# Shaping a minibinder against 3-oxoadipate enol-lactonase

The target, 3-oxoadipate enol-lactonase from Pseudomonas: MGGMWGAIAALLAPERITGLVLMDTYLGKESEAKKAYYFSLLDKLEEAGAFPEPLLDIVVPIFFRPGIDPQSPVYQAFRSALAGMNAEQLRQTVVPLGRMIFGRDDRLGLIEQLNADTTLVMCGDADIPRPPEETREMASLIGCPYVLVPEAGHIANLENPDFVSGALMTFLARVNQQQG

The starting binder, 70 residues long: SDSLRDAVKDSMKEPFEKSFPNAYIDVEIVEYEDNGETEYEVVMTISLDDKGEGDILIVLDPLLLLLFLN

The two are predicted to dock like this:
């Protein structure tokens, strides 16, 4: 399978995978303005060879809902992971990877290959990198259900796990009915 | 490091482990080639039986790779 879905397409063989969930993600490319902004941050990281505190204070919060406790273990784990990167890690791995991620090609046209009856799109209602207007558009193009997760950011299953789990149980029941 | 990578993976799995206690849950970074370029996907699999039938594949955002490759 050419394109972004090579591994996913292989895993979606009907005898193995019952359902697909796209969670807090978007298959289109970054807008040129967002790409330019993110590349400017990556350039600053590459030049500095470290995450300066002001940049950590910008980057870490965008992964979480606005009300996250900054002393929570998950918040501090993300912050410490970024703060602990040395110049070699940043320049040789993180910065090039960031450029690949934010410079990615538009893959929205390939989502028409997905089975709408066994696909679900979920998004935290406070997701900053992948805001709900993008993910709702993606669900509409697929023709599948869309679930907005209340009080959650870019990692919705960590920030509102009870809601996400309930939505997955509902999705599983729907998928199993269609296979029966 | 591998220990930090594992801690991040465990944190992402833990909520589902509570909701699906009899399921096998894993988080993987899947690497593949597309038009001669390497591409990555962050994928969580929830396997509801030991035969692999009934698996749910959860595709996550590649931005999370920044914490898995540390």
């Amino acid at each position: 399978m050419g394109g972004m879905w090579g591994a996913i397409a292989a895993l979606l063989a009907p005898e193995r995978i019952t359902g697909l969930v796209l969670m807090d993600t978007y298959l289109g490319k970054e807008s040129e303005a967002k790409k330019a902004y993110y590349f400017s941050l990556l350039d600053k990281l590459e030049e500095a060879g470290a995450f300066p505190e002001p940049l950590l204070d910008i980057v870490v919060p965008i992964f979480f809902r606005p009300g996250i406790d900054p002393q929570s273990p998950v918040y501090q784990a993300f912050r410490s992971a970024l703060a602990g990167m040395n110049a070699e890690q940043l320049r040789q791995t993180v910065v090039p990877l960031g450029r690949m991620i934010f410079g990615r090609d538009d893959r929205l046209g390939l989502i028409e290959q997905l089975n709408a009856d066994t696909t679900l799109v979920m998004c935290g209602d406070a997701d900053i990198p992948r805001p709900p207007e993008e993910t709702r558009e993606m669900a509409s193009l697929i023709g599948c259900p869309y679930v907005l997760v209340p009080e959650a950011g870019h990692i919705a299953n960590l920030e509102n796990p009870d809601f996400v789990s309930g939505a997955l149980m509902t999705f599983l029941a729907r998928v199993n009915q269609q296979q029966g | 490091s591998d220990s930090l990578r594992d801690a991040v993976k465990d944190s992402m799995k833990e909520p589902f482990e509570k909701s699906f206690p009899n399921a096998y849950i894993d988080v993987e970074i899947v690497e593949y080639e597309d038009n001669g370029e390497t591409e990555y996907e962050v994928v969580m699999t929830i396997s509801l039986d030991d035969k692999g039938e009934g698996d749910i594949l959860i595709v996550l955002d590649p931005l999370l790779l920044l914490l898995f490759l540390n």

The site was broad and largely hydrophobic. The binder's third strand paired, backbone to backbone, with the target's Thr18 to Met23. Its first helix lay along the target's Asn157 to Leu168, while its leucine-rich second helix sat among the target's Phe63, Phe78, Leu97 and Phe102. Acidic residues on its other two strands met the target's Arg107.

Every structure and every effect on binding described here was predicted by a model, and none was measured. Each mutant was made from the best design so far, called the baseline, and compared with it.

## The two helices and their neighbours

The first mutant changed valine 8 to methionine and proline 15 to lysine, both in the first helix. Val8 had no consistent partner, and Pro15 rested on the target's Pro161. By the model, this mutant was more likely to bind, and it became the baseline. Met8 reached the target's Ile155 and Leu158, and Lys15 lay against its Ser165, although the binder's Met12 and Phe16 gave up some contacts. Longer hydrophobic reach may have helped, as may removing a proline from a helix, but neither swap was tested alone.

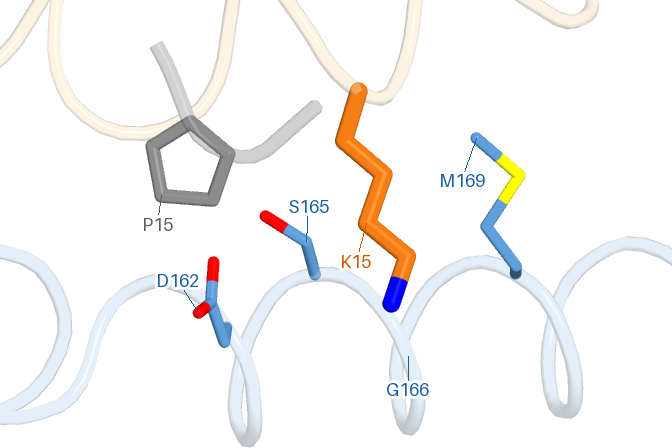
Proline 15 to lysine near the target's Asp162, Ser165 and Met169, with the old binder laid onto the new pose, the old side chain gray, the new one orange and target residues blue. Each close-up shows one of several predicted models, with close polar atoms joined by dashes; only those that persist from model to model count as bonds in the text.

Next came phenylalanine 16 to tyrosine and leucine 64 to methionine. Phe16 touched the target's Ser165, Leu168 and Met169, and Leu64 its Ile155. The model judged binding less likely, so the pair was dropped. Met64 kept its partner, but Tyr16 lost the target's Met169. An added hydroxyl may have suited that mostly nonpolar patch poorly, though either swap could have been responsible.

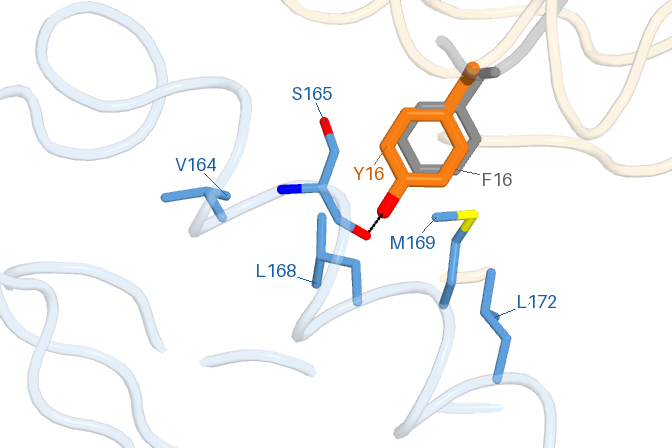
Phenylalanine 16 to tyrosine, beside the target's Ser165, Leu168 and Met169.

Tyrosine 40 to methionine was paired with leucine 63 to valine. Tyr40 leaned on the target's Leu97, and Leu63 sat among its Phe63, Phe102 and Pro129. Predicted binding was about as likely as before, and the baseline stayed. Met40 only grazed its old partner, while Val63 lost the proline but held both phenylalanines, which was perhaps enough.

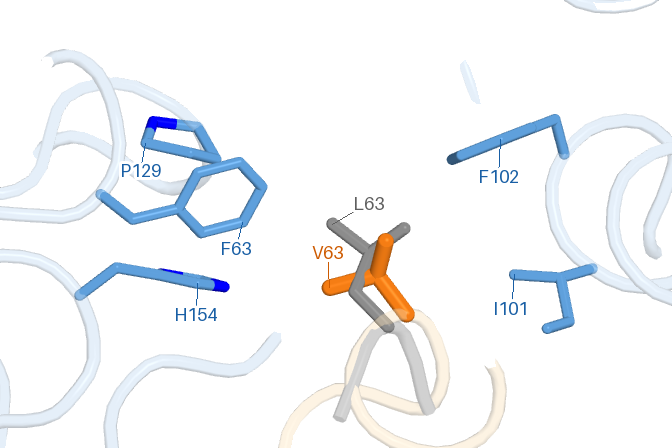
Leucine 63 to valine, among the target's Phe63, Phe102 and Pro129.

Another mutant combined lysine 15 to glutamate with aspartate 61 to glycine. Lys15 touched the target's Ser165, and Asp61, in the loop before the second helix, hydrogen-bonded to its Thr25 and His154. The model saw no real difference, and neither swap was kept. Glu15 retained its contact despite nearing the like charge of the target's Asp162, and Gly61 lost both hydrogen bonds. Those bonds seemed dispensable, unless new packing elsewhere made up for them.

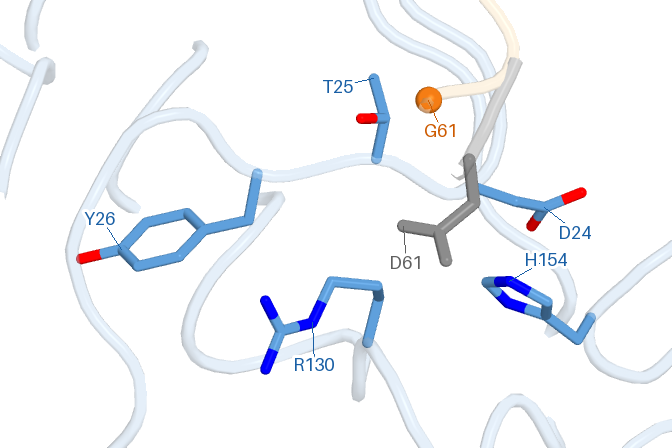
Aspartate 61 to glycine, near the target's Thr25, Arg130 and His154.

## The strands and the hydrophobic patches

Four swaps came together: methionine 12 to valine, isoleucine 56 to tryptophan, isoleucine 58 to lysine and leucine 60 to phenylalanine. Met12 touched the target's Asn157 and Val164. Along the third strand, Ile56 met the target's Phe171 and Leu172, Ile58 its Val21, Met23 and Leu168, and Leu60 its Met23. This mutant was far less likely to bind, by the model, and was discarded. It could not be placed reliably, so its contacts were unknown. Plausibly, a charge and two bulky rings did not fit a strand face pressed against hydrophobic residues.

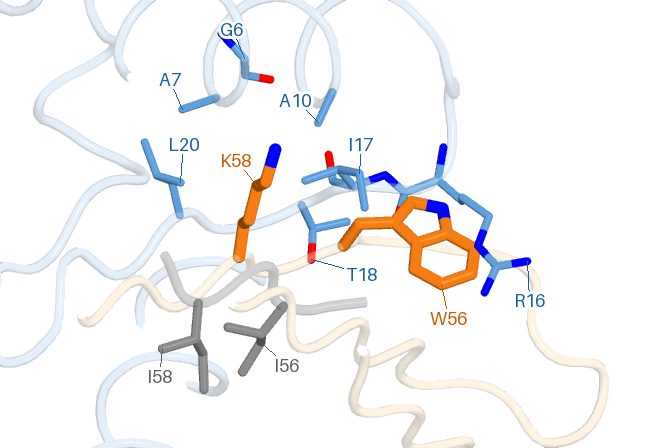
Isoleucine 56 to tryptophan and isoleucine 58 to lysine, with the mutant laid onto the earlier pose and the target's Ala7, Arg16, Ile17 and Leu20 drawn.

The following mutant carried serine 3 to glutamate, isoleucine 46 to threonine, leucine 65 to asparagine and leucine 66 to asparagine. Ser3 had no regular partner, and Ile46 skimmed the target's Leu168. Both leucines lay on the target's Leu97, with Leu66 also on its Val94. The modelled likelihood of binding fell steeply, leaving the baseline in place. Again no trustworthy arrangement emerged. Asparagine is polar and a poor helix former, so two in a row may have spoiled both the second helix and its greasy face.

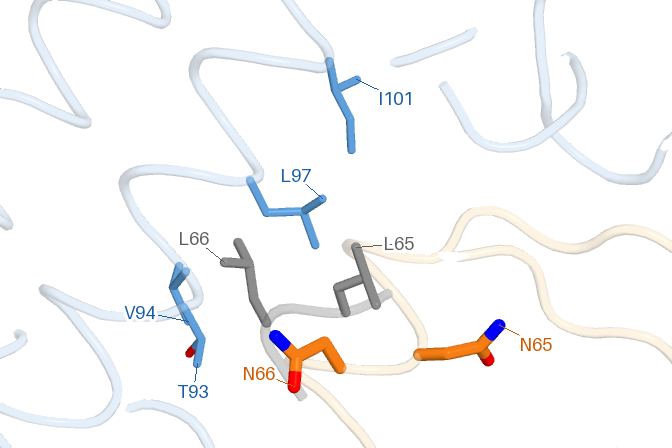
Leucines 65 and 66 to asparagine, beside the target's Val94 and Leu97.

Methionine 44 to asparagine was then tried with leucine 63 to alanine. Met44 hardly reached the target's Asn157, whereas Leu63 touched its Phe63, Phe102 and Pro129. Binding became less likely in the model, and the swaps were set aside. Asn44 remained marginal, and Ala63 kept only the target's Phe102. Since valine had been tolerated, alanine was perhaps too small for this pocket, though the swap at 44 may have contributed.

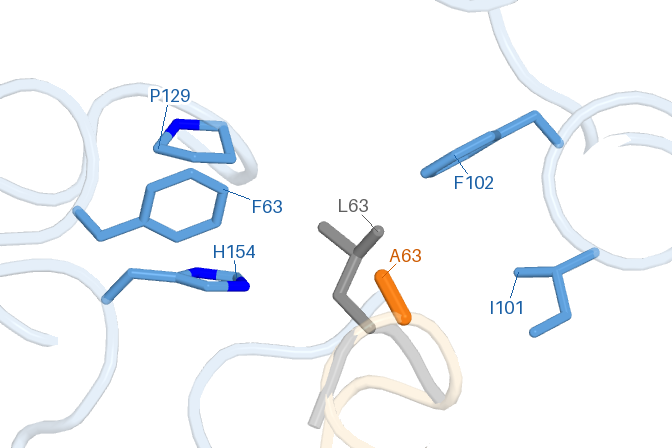
Leucine 63 to alanine, among the target's Phe63, Phe102 and Pro129.

Leucine 4 to phenylalanine came with glutamate 41 to threonine. Leu4 just brushed the target's Phe78 and Leu158, while Glu41 lay on its Gly6 and Ala7 and hydrogen-bonded to the latter's backbone. The model rated this mutant more likely to bind, and both swaps joined the baseline. Phe4 settled against the target's Ile155 and Leu158, Thr41 touched its Met4, and the binder's Leu66 gained the target's Phe78. The larger ring may have filled space that leucine could not, although its effect was not isolated.

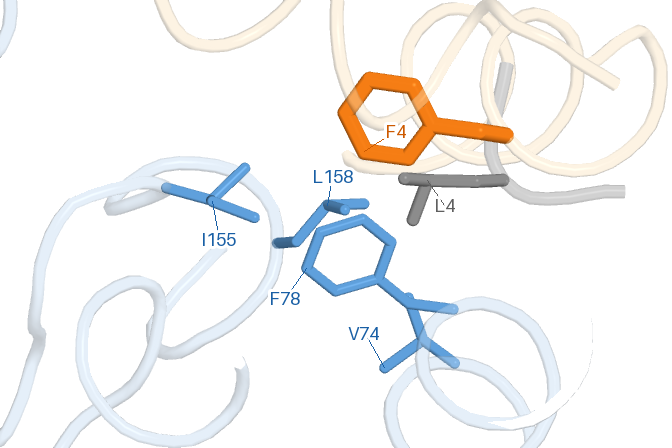
Leucine 4 to phenylalanine, near the target's Phe78, Ile155 and Leu158.

## The edge of the strand pairing and the loops

The next swaps were tyrosine 40 to glutamate, aspartate 55 to valine, leucine 63 to methionine and leucine 67 to proline. Tyr40 now touched the target's Met100, and Asp55 made backbone bonds to its Arg16 and Thr18, plus a salt bridge to that arginine. Leu63 occupied its aromatic pocket, and Leu67 met the target's Phe63, Phe78 and Ile155. The predicted chance of binding hardly moved, so nothing was carried forward. Glu40 made little contact and Pro67 kept only the target's Phe78. However, Val55 preserved the backbone pairing and Met63 held both pocket phenylalanines, which may explain the tolerance.

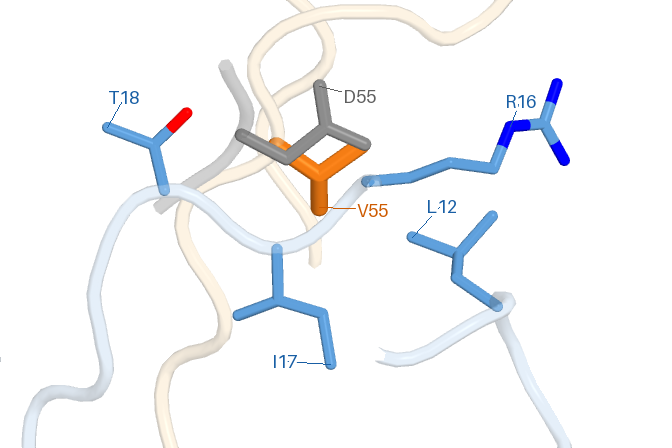
Aspartate 55 to valine, beside the target's Leu12, Arg16 and Thr18.

Aspartate 55 to valine appeared again, now with serine 19 to valine. Asp55 had its bonds to the target's Arg16 and Thr18, and Ser19 scarcely met its Met169. By the model, binding was about equally likely, and the baseline stood. Val19 made fuller contact with that methionine, while Val55 kept the backbone bonds without the salt bridge. Both mutants thus suggested that this bridge was not essential.

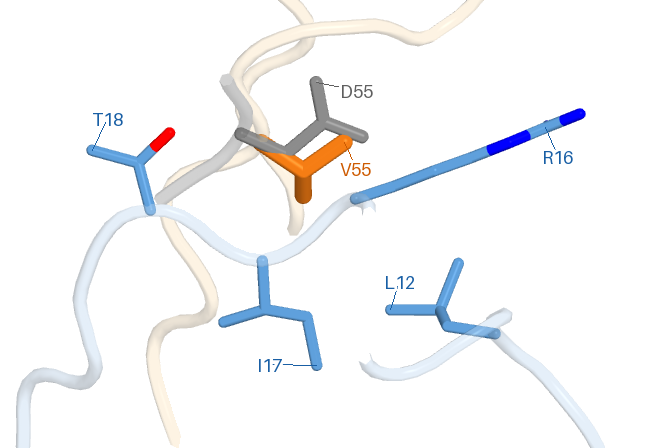
Aspartate 55 to valine, with the target's Arg16, Ile17 and Thr18.

Lysine 15 to alanine, glycine 54 to phenylalanine, proline 62 to valine and asparagine 70 to lysine followed as a group. Lys15 lay on the target's Ser165 and Met169, and Gly54 lightly touched its Arg16, Thr18 and Leu172. Pro62 met the target's Ile101, and Asn70 its Ala81. The model found this mutant much less likely to bind, and it was dropped. Ala15 made almost no contact, and the binder's Met8 and Ser11 both lost the target's Asn157. Yet Phe54 packed against the target's Leu172 and Asn176, Val62 kept its partner, and the backbone of Lys70 bonded to the target's Gln89. The first helix may have slipped, but the contacts did not reveal which swap was responsible.

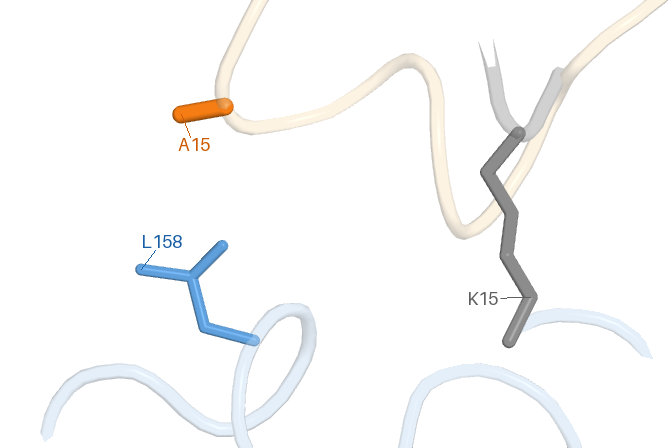
Lysine 15 to alanine, with the old binder laid onto the new pose and the target's Leu158 drawn.

A further mutant joined serine 11 to threonine, aspartate 55 to lysine, leucine 57 to isoleucine and aspartate 61 to glutamate. Ser11 hydrogen-bonded to the target's Asn157, and Asp55 bridged to its Arg16. Leu57 touched the target's Ile8 and Ile17, and Asp61 its Thr25, Arg130 and His154. The result was less likely to bind, according to the model, and was not kept. Thr11 lost its hydrogen bond and Ile57 retained the strand pairing, while Lys55 and Glu61 formed salt bridges with the target's Glu15 and Arg130, respectively. These contacts offered no clear explanation, but new charge pairs evidently did not guarantee a better prediction.

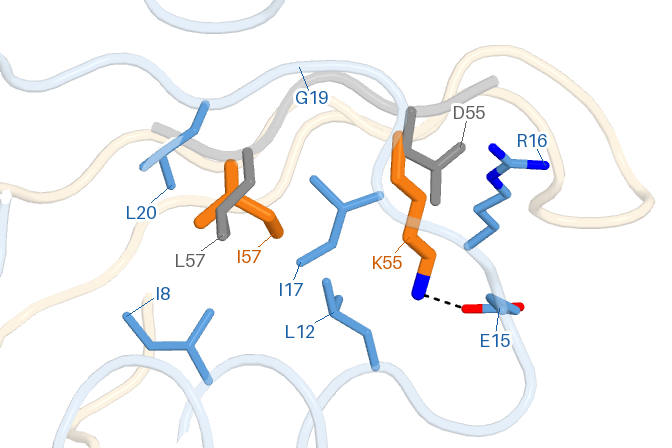
Aspartate 55 to lysine and leucine 57 to isoleucine, near the target's Ile8, Glu15, Arg16 and Ile17.

## The second helix and the face of the sheet

Valine 30 to isoleucine was combined with leucine 66 to isoleucine. Val30 touched the target's Ala7, Ile8 and Leu11, and Leu66 its Phe63, Phe78 and Val94. The model's verdict was essentially unchanged, and the baseline remained. Both new residues kept those partners, and Ile66 added the target's Leu97. Similar aliphatic side chains seemed interchangeable here.

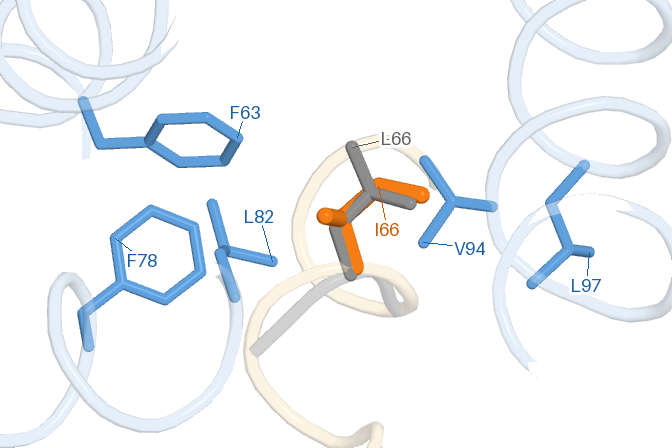
Leucine 66 to isoleucine, among the target's Phe63, Phe78, Val94 and Leu97.

Phenylalanine 20 to leucine accompanied leucine 66 to tyrosine. Phe20 rested on the target's Leu172, and Leu66 on its Phe63, Phe78 and Val94. Binding was predicted to be far less likely, and both swaps were discarded. Leu20 moved to the target's Ser165 and Leu168, Tyr66 kept only its Val94, and the binder's Phe4 and Met8 lost contacts. Alongside the asparagine and isoleucine results, this suggested that position 66 needed a medium-sized nonpolar side chain, though it was never changed alone.

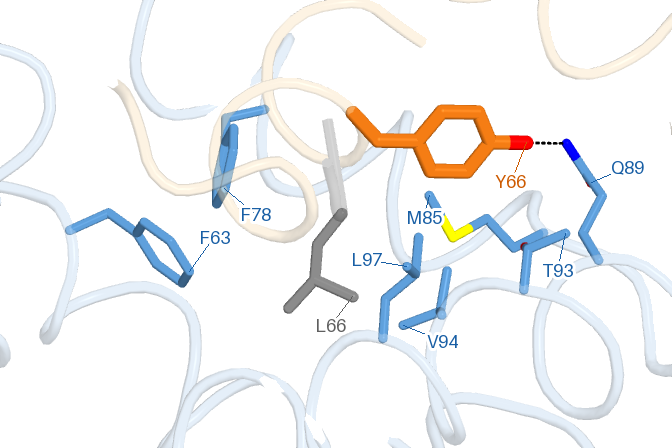
Leucine 66 to tyrosine, with the target's Phe63, Phe78 and Val94.

Then came serine 11 to threonine, serine 19 to valine, aspartate 34 to glutamate and isoleucine 56 to leucine. Ser11 met the target's Asn157 and Leu158, and Ser19 grazed its Met169. Asp34 bridged to the target's Arg107 but sat near its Asp105, and Ile56 touched its Leu172. This combination was more likely to bind, by the model, and became the baseline. Thr11 lay on the target's Pro161, Val19 on its Met169, and Leu56 across its Gly19, Leu168, Phe171 and Leu172. Glu34 lost both the salt bridge and the nearby like charge, packing against the target's Gly3, Arg107 and Leu110. The swaps at 11 and 19 had appeared earlier without a gain, which pointed tentatively to Glu34, Leu56 or the combination.

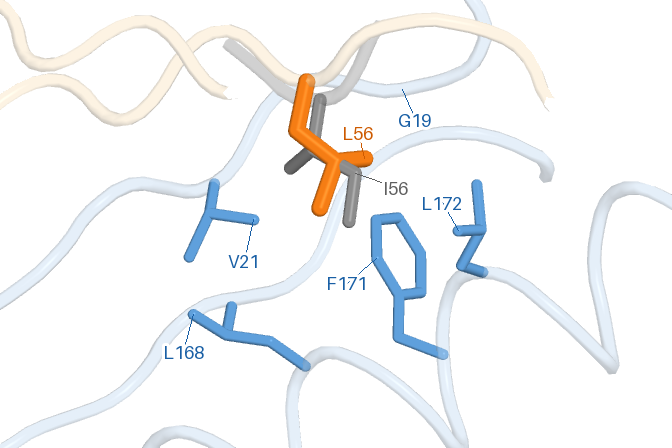
Isoleucine 56 to leucine, among the target's Gly19, Leu168, Phe171 and Leu172.

Glutamate 37 to isoleucine was tried with leucine 69 to phenylalanine. Glu37 only skirted the target's Asp105 and Arg107, and Leu69 touched its Met85 and Val94. The modelled likelihood of binding stayed about level, so neither was adopted. Ile37 remained peripheral, and Phe69 shifted to the target's Thr93 and Leu97, apparently an even trade.

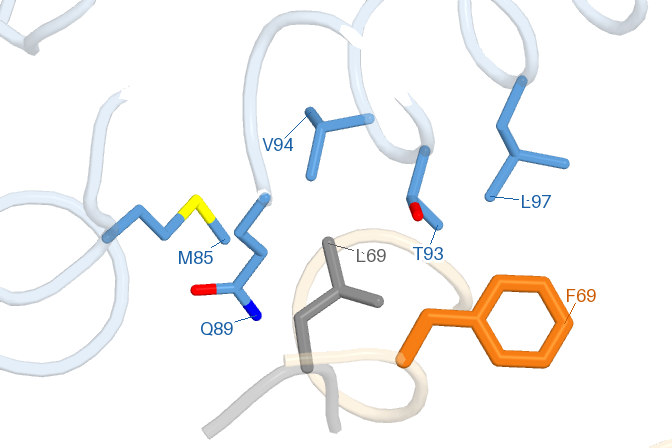
Leucine 69 to phenylalanine, near the target's Met85, Thr93, Val94 and Leu97.

## The whole interface

The best design overall: SDSFRDAMKDTMKEKFEKVFPNAYIDVEIVEYEENGETEYTVVMTISLDDKGEGDLLIVLDPLLLLLFLN

It carried Phe4, Met8, Thr11, Lys15, Val19, Glu34, Thr41 and Leu56 as its changes. By the model, it was far more likely to bind than the starting design, and its interface was predicted with confidence.

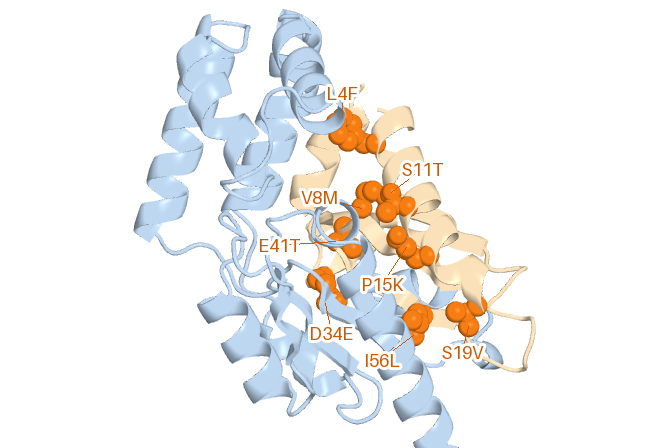
The final complex, with the target pale blue, the binder pale orange and the side chains that differ from the start as orange spheres.

Because swaps always came in groups, the preferences at single positions remained inferences. The predictions favored a third strand paired with the target's backbone, with aliphatic side chains at binder positions 56, 58 and 60. On the first helix they favored large hydrophobic residues at 4, 8, 12 and 16, covering the target's Phe78 and its Leu158 to Met169 stretch, and a long side chain such as lysine at 15. On the second helix they favored nonpolar residues: larger than alanine at 63, leucine at 65, and leucine or isoleucine at 66.

Side-chain salt bridges and hydrogen bonds at binder positions 55 and 61 seemed to matter less than this packing. The predictions argued against charge or bulky rings on the third strand's contact face, polar residues at 65 and 66, and combinations that loosened the first helix from the target.